Swaps in a minibinder against a peptidyl-prolyl cis-trans isomerase

The target was a peptidyl-prolyl cis-trans isomerase, and the binder was a 66-residue minibinder.

Target sequence: MTLIDLETTDLSQLQAVLETDKGQMRIGFFPEKAPKTVFNFLKLAQDGFYDGLLFHRVIKDFMVQGGCPNGSGTGGPGYTIDAEFNDTEHRRGVISMARSQDPNSAGSQFFIVHADHAGHLDGKYTAFGQLVEGEETLDAIATIDCEYSSTGERSVPVQPVRLQAVRIQSLGSGGEACDGEPAPGAQESGEDAPGGEANKNQDGGSDE
Starting binder, the first parent sequence: QDLTEEEFEEKLSQFPEEFISKIVKLFKTGSFSSFTEEEMEKYEELQENGTIFLHMLREKNGIYIQ

This is the structural model for those sequences.
């Protein structure tokens, strides 16, 4: 378990891996544009709040929505956060916060845009990140069979799709591993090294 | 399918005002009972090919992504 001190970490160096019934999606964040929203999402993820919740509202060529603790679209974490509207356009793969008519009503529910551009959302919802990998998973969720909701929208998945877990990863651990930690005194070897795979910290490699 | 405000208003004007009123009532009640067979077919077409239009209509009636 890698508990991250979110209050002292540069949140732009973090990504989340959303592990779903349909595969994985990797999300990068915009803490310079939506600092409290990014913090809230990561905090809820690290606390396990999102574990096992459903993508309860799914609309092909528009968006997929999740993060409701009761699966109905009416739940949240017991508090709200203020809006952090910004200049990010709601293009395919952008992650943004659901809200009621009150702009300061976001809690835990989020959506990921599936439309090429849902421009009517721009400036009205807090966009806080972007899908960086897993477009095929987003498409797989967005295209499942749906039935009509209680408001006449064909958006309720016939078969539940779960967000199984959200793992938080530091780009520093992955990206810095590409440089490795050089052997002490080895100045010429500082140029390299992409991508250690080893959790056993084979910095500087077992073999040069 | 993104729509500008002008494109939304243009698309809105293509439908009878009564049909739009029935859709708005549907958003609140979930009931298709007032729809004719022709109106139901048109609404199903909008569900497949007019999702942004329908969401913009919801938003203009106070219904957000919630």

All structures and rankings here were computed, not measured: the effect of each mutant was judged by comparing interface scores calculated from predicted structures.

The first mutant combined D2V, R58K, E59P and Q66L. In the binder's N-terminal loop, Asp2 touched target His117 and its side chain hydrogen-bonded to the backbone of Gly119. In the fourth helix, Arg58 formed a salt bridge with Glu153 and hydrogen bonds at Thr151, while Glu59 paired with Lys124. Gln66, in the C-terminal loop, lay against Arg99 and Ser100, its backbone hydrogen-bonded to Gln65. The mutant ranked far lower than the parent sequence, which was kept. The model gave no dependable placement for the new side chains. One likely factor is that valine cannot replace the hydrogen bond made by the Asp2 side chain, though the four swaps were not separated.

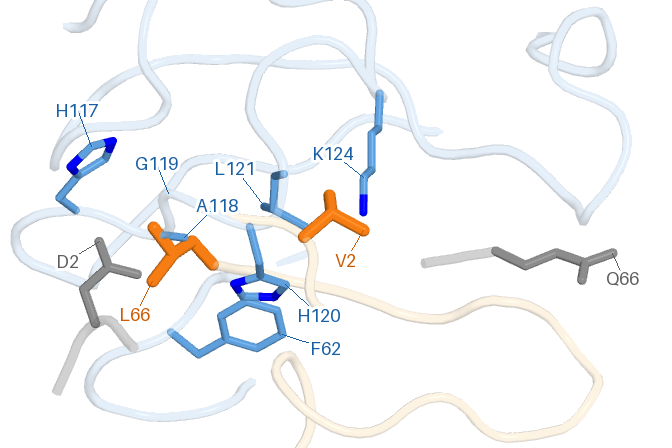
Close-up of D2V and Q66L laid onto the earlier pose, with the old side chains gray, the new ones orange and target residues including His117, Gly119 and Lys124 blue. Dashes in these pictures mark polar contacts in a single prediction; the text follows the consensus of the predictions, so the two can differ.

The second mutant carried D2S, T29V, T51D and I65Q. Asp2 held the contacts just described, Thr29 only grazed target Ser150, and Thr51 rested on Ile59. Ile65, in the C-terminal loop, sat among Phe62, Met63, Ala98, Phe111, Leu121 and Tyr125, with backbone hydrogen bonds to Arg99 and Tyr125. This combination also ranked far lower, and the parent sequence stayed. Its interface could not be modelled reliably. Polar glutamine was probably a poor match for the largely hydrophobic surroundings of residue 65.

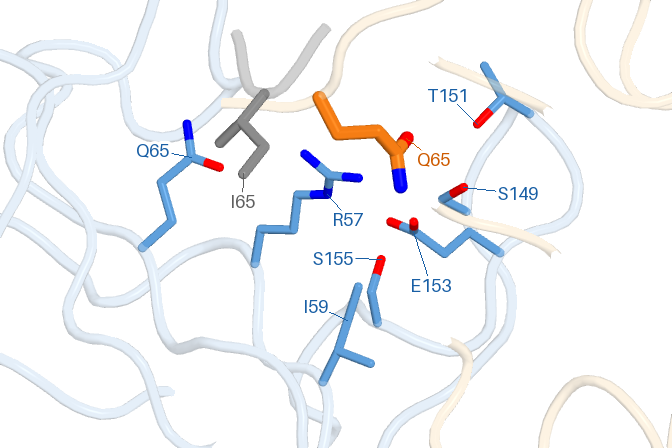
Close-up of I65Q laid onto the earlier pose, with target residues including Arg57, Ile59 and Gln65.

Q1N and E44D were tried together next. Gln1 had no lasting contact with the target, and Glu44, in the third helix, made only marginal contact with Tyr148. The mutant ranked about level with the parent sequence and was not carried forward. Asn1 now touched target Ala115 and its side chain hydrogen-bonded to the backbone of Asp116, while Asp44 hydrogen-bonded to Tyr148. Elsewhere, binder Tyr43 gained contact with Tyr148 and Glu48 a salt bridge with Arg154. Why these additions brought no gain in rank is not evident from the contacts.

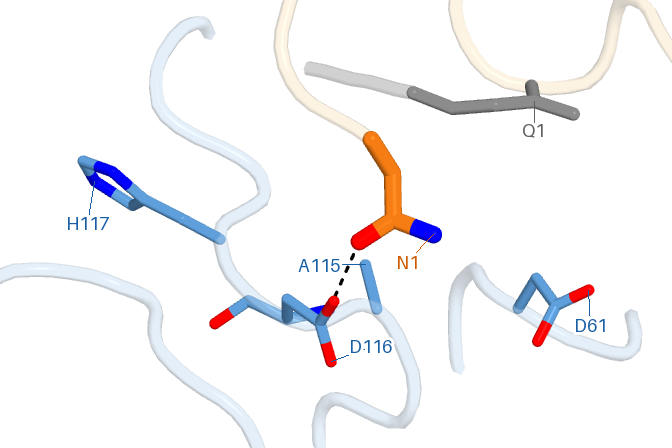
Close-up of Q1N, with target residues Asp61, Ala115, Asp116 and His117.

D2T and I65L then altered two positions already described: Asp2 beside His117 and Gly119, and Ile65 in its hydrophobic pocket. The pair ranked far lower, leaving the parent sequence in place. Thr2 kept the hydrogen bond to the Gly119 backbone but lost His117. Leu65 kept both backbone hydrogen bonds and most of its neighbors, losing Ala98, and binder Gln66 no longer touched Arg99. These losses look small beside so large a drop, so the cause remains uncertain.

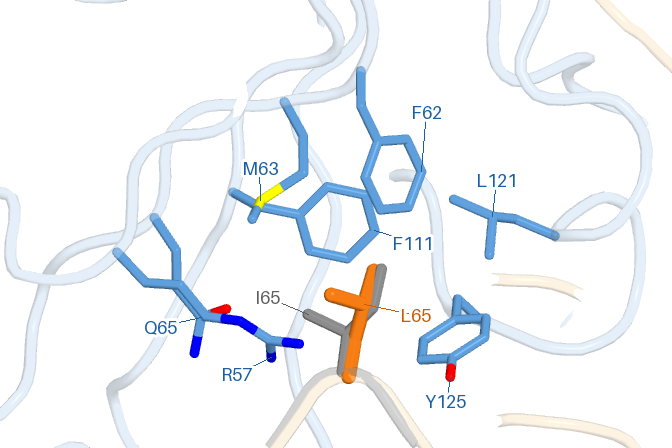
Close-up of I65L, with target residues including Phe62, Phe111, Leu121 and Tyr125.

The following mutant joined E59M to N61L, both in the fourth helix. Glu59 formed a salt bridge with target Lys124, whereas Asn61 had no steady partner. The mutant ranked higher and became the new parent sequence. Met59 gave up the salt bridge and lay against Tyr125 instead, Leu61 still touched nothing steadily, and binder Asp2 gained a hydrogen bond to His117. Nonpolar contact with the aromatic Tyr125 may have helped, but the two swaps were not tested apart.

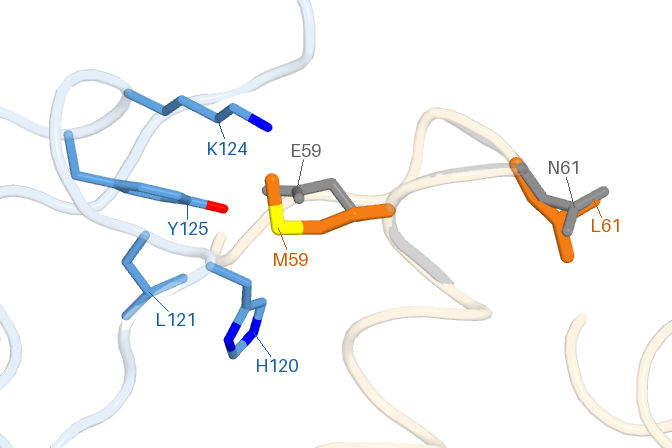
Close-up of E59M and N61L, with target residues His120, Leu121, Lys124 and Tyr125.

M40I and I52T changed two helical residues. Met40 leaned on target Tyr148, and Ile52 filled a space beside Phe62, Ala118 and His120. With both changed, the mutant ranked far lower and was dropped. Ile40 lost its contact, Thr52 retained only His120, and binder Gln47 lost its hydrogen bond to the backbone of Arg154. Threonine is smaller and more polar than isoleucine, which probably weakened the fit against Phe62 and Ala118.

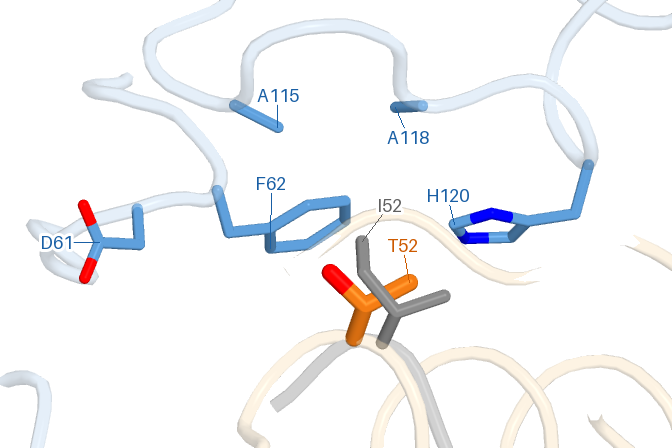
Close-up of I52T, with target residues including Phe62, Ala118 and His120.

Four swaps came together in G30A, F32I, R58Q and I65D. Gly30 paired backbone to backbone with target Ser150, and Phe32 lay against Tyr148. Arg58 held Glu153 and Thr151, and Ile65 occupied its hydrophobic pocket. Again the mutant ranked far lower, and the parent sequence was retained. No trustworthy arrangement of the new residues emerged. Placing a charged aspartate among hydrophobic side chains at position 65 was a likely contributor.

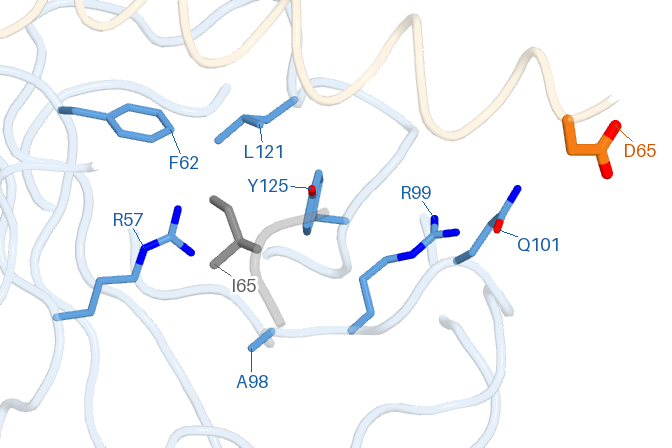
Close-up of I65D laid onto the earlier pose, with target residues including Phe62, Ala98, Leu121 and Tyr125.

E44W and Q66T formed the next pair. By now Glu44 touched and hydrogen-bonded to target Tyr148 and made a salt bridge with Arg154, while Gln66 lay on Arg99 and Ser100. The mutant ranked far lower, so the parent sequence did not change. The contacts of the replacements could not be assigned with confidence. Tryptophan has no negative charge to offer Arg154, a plausible part of the loss.

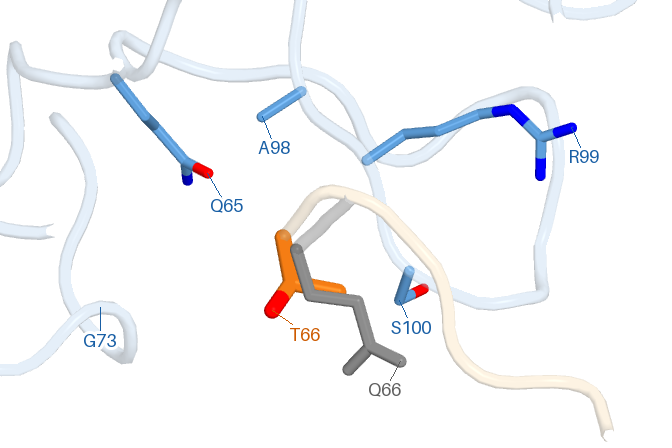
Close-up of Q66T, with target residues Gln65, Gly73, Ala98, Arg99 and Ser100.

F32R, R58K, L61N and I63F followed. Phe32 contacted target Tyr148 and Arg58 bound Glu153 and Thr151, but neither Leu61 nor Ile63 had a steady contact. The result ranked far lower and was set aside. The predicted interface was too uncertain to read. Lysine keeps the positive charge at position 58, so a lost charge there cannot account for the drop, and the four swaps remain entangled.

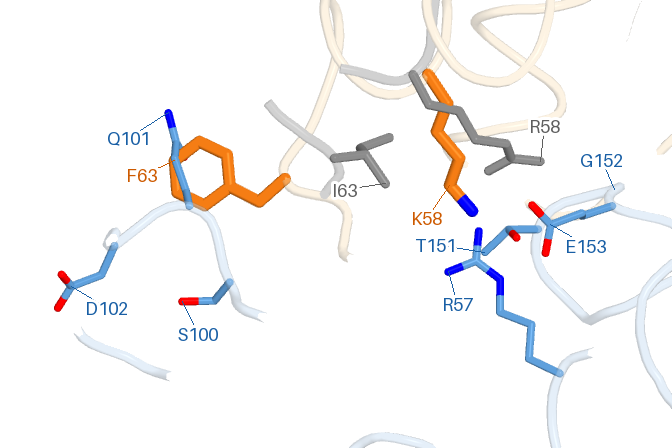
Close-up of R58K and I63F laid onto the earlier pose, with target residues including Thr151, Gly152 and Glu153.

E44I and E48L replaced two acidic residues of the third helix. Glu44 still had its hydrogen bond to Tyr148 and salt bridge with Arg154, whereas Glu48 had no steady contact. This mutant ranked far lower, and the parent sequence carried on. Ile44 made only fleeting contact with Tyr148, Leu48 found no partner, and binder Ile52 lost Ala118. Isoleucine's side chain can neither hydrogen-bond nor carry charge, which probably explains at least part of the decline.

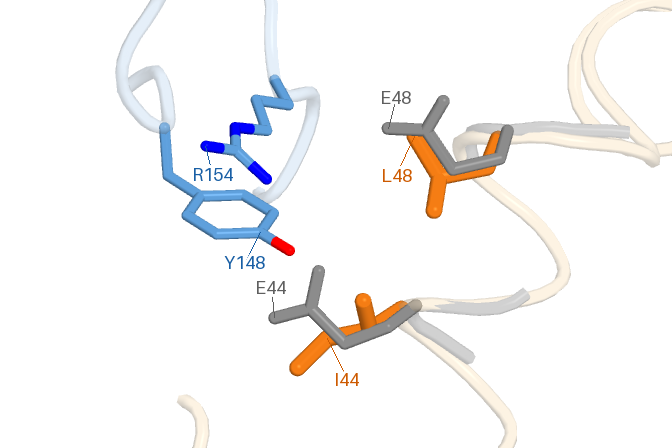
Close-up of E44I and E48L, with target residues Tyr148 and Arg154.

The next combination was L26M, R58Y, Y64L and I65V. Leu26, in the second helix, touched target Gly152, and Arg58 engaged Glu153 and Thr151. Tyr64 lay across Arg99, Ser100, Gln101 and Tyr125, next to Ile65 in its pocket. Together the swaps ranked far lower, and none was kept. The new contacts were not resolved reliably. Leucine lacks the aromatic ring and hydroxyl of Tyr64, a possible factor among several.

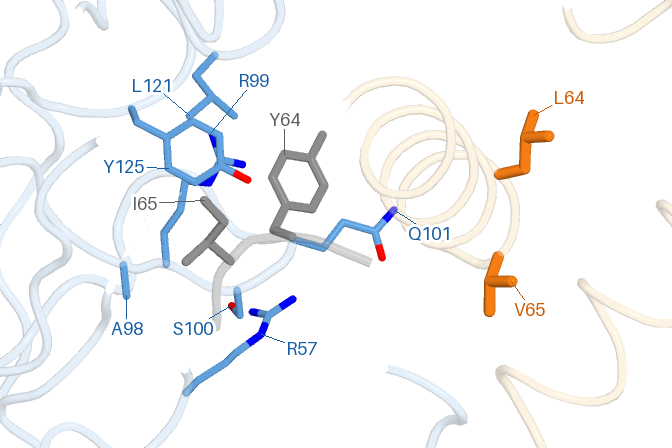
Close-up of Y64L and I65V laid onto the earlier pose, with target residues including Arg99, Ser100, Gln101 and Tyr125.

D2L, L26I, R58E and I65L revisited four positions. Asp2 hydrogen-bonded to His117 and the Gly119 backbone, Leu26 touched Gly152, Arg58 bound Glu153, and Ile65 sat in its pocket. The outcome ranked far lower, with the parent sequence unaltered. The model settled on no clear interface. R58E would set a negative charge near target Glu153, where repulsion is expected.

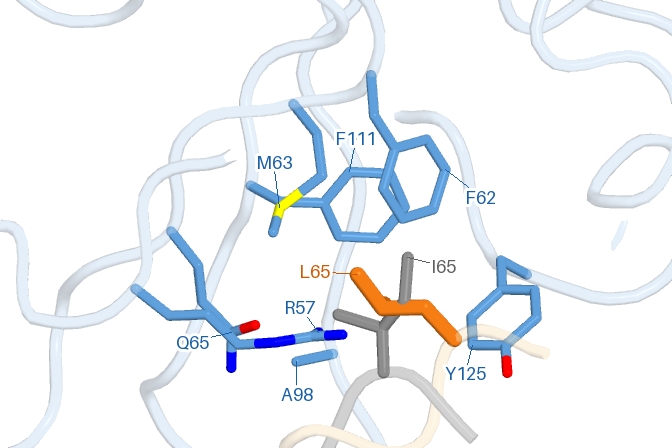
Close-up of I65L, with target residues including Phe62, Ala98, Phe111 and Tyr125.

F27Y and I52L were milder substitutions. Phe27 only brushed target Thr151, and Ile52 packed against Phe62, Ala118 and His120. The mutant ranked lower, though not drastically, and was not adopted. Tyr27 behaved as Phe27 had, while Leu52 lost His120, a contact that binder Met59 picked up. Gly30 also lost its backbone hydrogen bond with Ser150. Leucine's different branching may have suited the site less well.

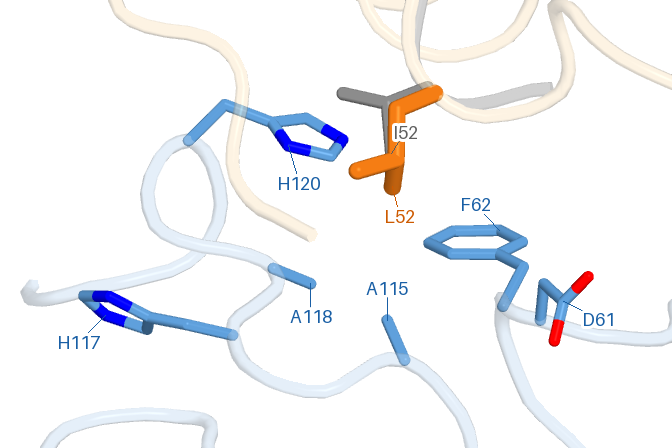
Close-up of I52L, with target residues including Phe62, Ala118 and His120.

Then came E5Q, L26I, Y43M and M59V. Glu5 was only marginally near target Lys124, and Leu26 touched Gly152. Tyr43 lay on Tyr148, its side chain hydrogen-bonded to the backbone of Gly152, and Met59 covered Tyr125. The mutant ranked far lower, so the parent sequence held. The new side chains had no dependable positions. Methionine at 43 lacks the hydroxyl needed for the tyrosine's hydrogen bond, which may have contributed.

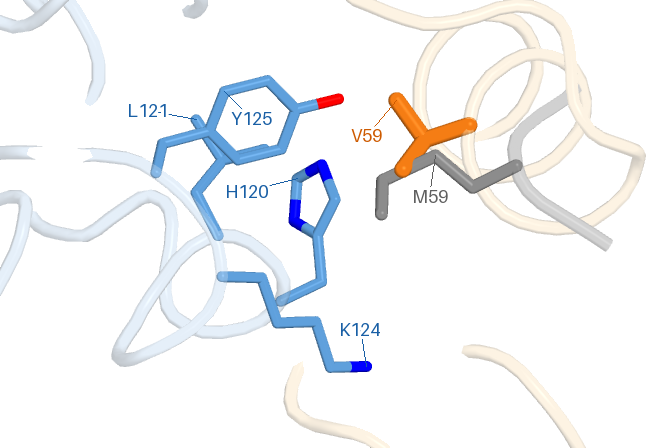
Close-up of M59V, with target residues His120, Leu121, Lys124 and Tyr125.

Q47R and Y64K both introduced positive charge. Gln47 touched target Tyr148 and Arg154, its side chain hydrogen-bonded to the latter's backbone, and Tyr64 lay over Arg99, Ser100, Gln101 and Tyr125. The pair ranked far lower and was discarded. No reliable contacts could be assigned. Both lysine and arginine would have faced arginines on the target, so like-charge repulsion is a reasonable inference.

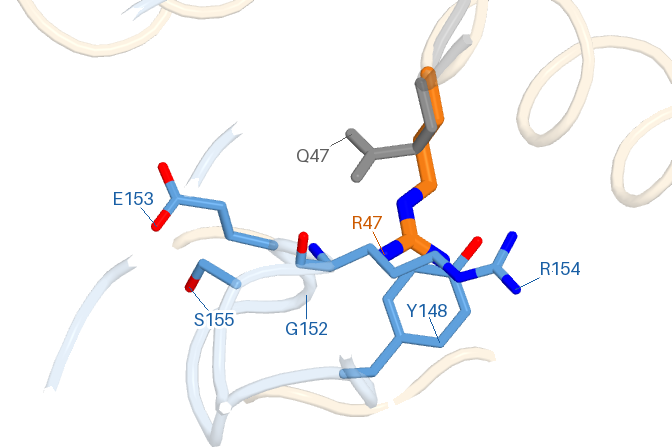
Close-up of Q47R laid onto the earlier pose, with target residues including Tyr148, Gly152 and Arg154.

L26T, E44D, T51P and H55S were introduced together. Leu26 touched target Gly152, Glu44 engaged Tyr148 and Arg154, Thr51 rested on Ile59, and His55 contacted Phe62 and hydrogen-bonded to His120. The mutant ranked higher and replaced the parent sequence. Thr26 made only slight contact, Asp44 kept its hydrogen bond and salt bridge, Pro51 moved to Asp61, and Ser55 touched both Phe62 and His120 while keeping the hydrogen bond. Binder Glu48 gained a salt bridge with Lys60, and Met59 exchanged Tyr125 for His120 and Lys124. Arg58 lost its hydrogen bond to the Thr151 side chain. Which swap mattered most cannot be told.

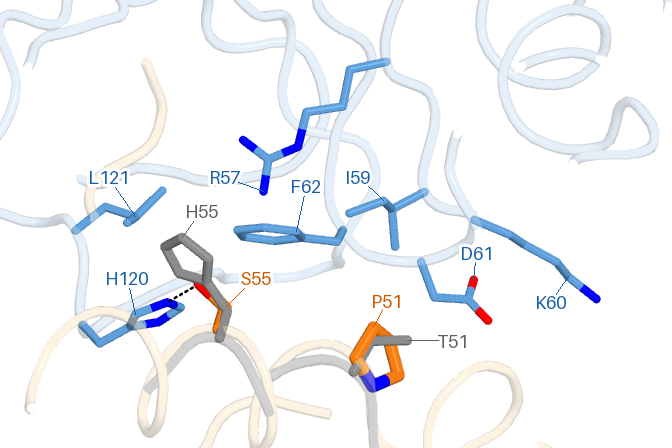
Close-up of T51P and H55S, with target residues including Ile59, Asp61, Phe62 and His120.

M56H and Y64S were tested on this new parent sequence. Met56 lay against target His120, and Tyr64 covered Arg99, Ser100, Gln101 and Tyr125. The mutant ranked lower and was not carried forward. His56 still met His120, but Ser64 scarcely reached its four former neighbors, and binder Gln66 lost Arg99. Serine's small side chain probably could not fill the space left by tyrosine.

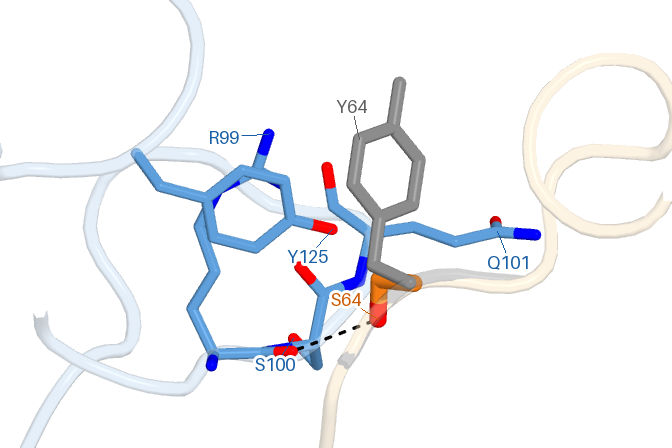
Close-up of Y64S, with target residues Arg99, Ser100, Gln101 and Tyr125.

The last mutant combined G30Q, S55H, M56Q and Q66Y. Gly30 had its backbone hydrogen bond with target Ser150, Ser55 contacted Phe62 and His120, Met56 touched His120, and Gln66 lay on Arg99 and Ser100. It ranked far lower, and the parent sequence stood. Gln30 touched Ser150 without the backbone hydrogen bond, whereas residues 55, 56 and 66 kept most of their contacts. Asp2 lost its hydrogen bond to His117, and Met59 its contact with Lys124. These changes do not fully explain the size of the drop.

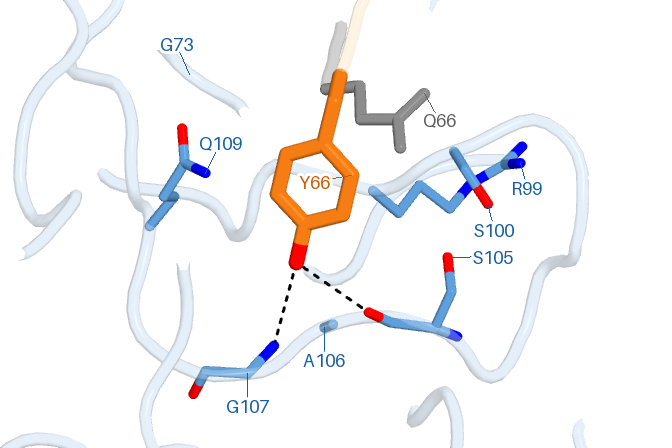
Close-up of Q66Y, with target residues including Gly73, Arg99, Ser100 and Gln109.

The best design overall was therefore the parent sequence carrying E59M, N61L, L26T, E44D, T51P and H55S, which ranked far higher than the starting binder in the predictions.

Final design: QDLTEEEFEEKLSQFPEEFISKIVKTFKTGSFSSFTEEEMEKYDELQENGPIFLSMLRMKLGIYIQ

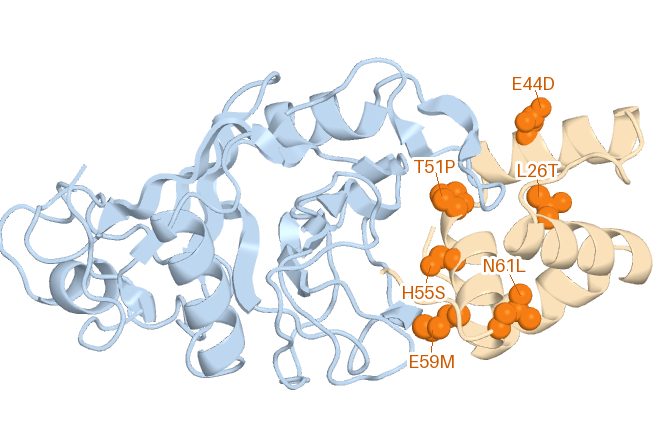
The whole final complex, with the target pale blue, the binder pale orange and the side chains that differ from the start shown as orange spheres.

The predictions favored a binder that keeps isoleucine at position 65, in the pocket lined by target Phe62, Phe111, Leu121 and Tyr125. Glutamine, aspartate, valine and leucine all ranked far lower there, though always alongside other swaps. Tyrosine at 64 was favored over leucine, lysine and serine beside Arg99 and Tyr125, and isoleucine at 52 over threonine and leucine near Phe62, with the same reservation.

Around the edge, polar and charged groups appeared to matter. The predictions favored an acid at 44 for Tyr148 and Arg154, aspartate at 2 for His117 and Gly119, and arginine at 58 for Glu153 and Thr151. Position 44 accepted either acid, but tryptophan and isoleucine appeared only in mutants that ranked far lower. Position 59 did best with methionine, while proline and valine fared poorly in company. Serine at 55 and proline at 51 belonged to a successful group, so their separate value is unknown.

For this target, the predictions therefore advise against polar or charged side chains at 65, added positive charge near Arg99 and Arg154, and loss of the acid at 44. They also favor changing few contact residues at once, since most of the large drops came from combinations whose individual effects could not be separated.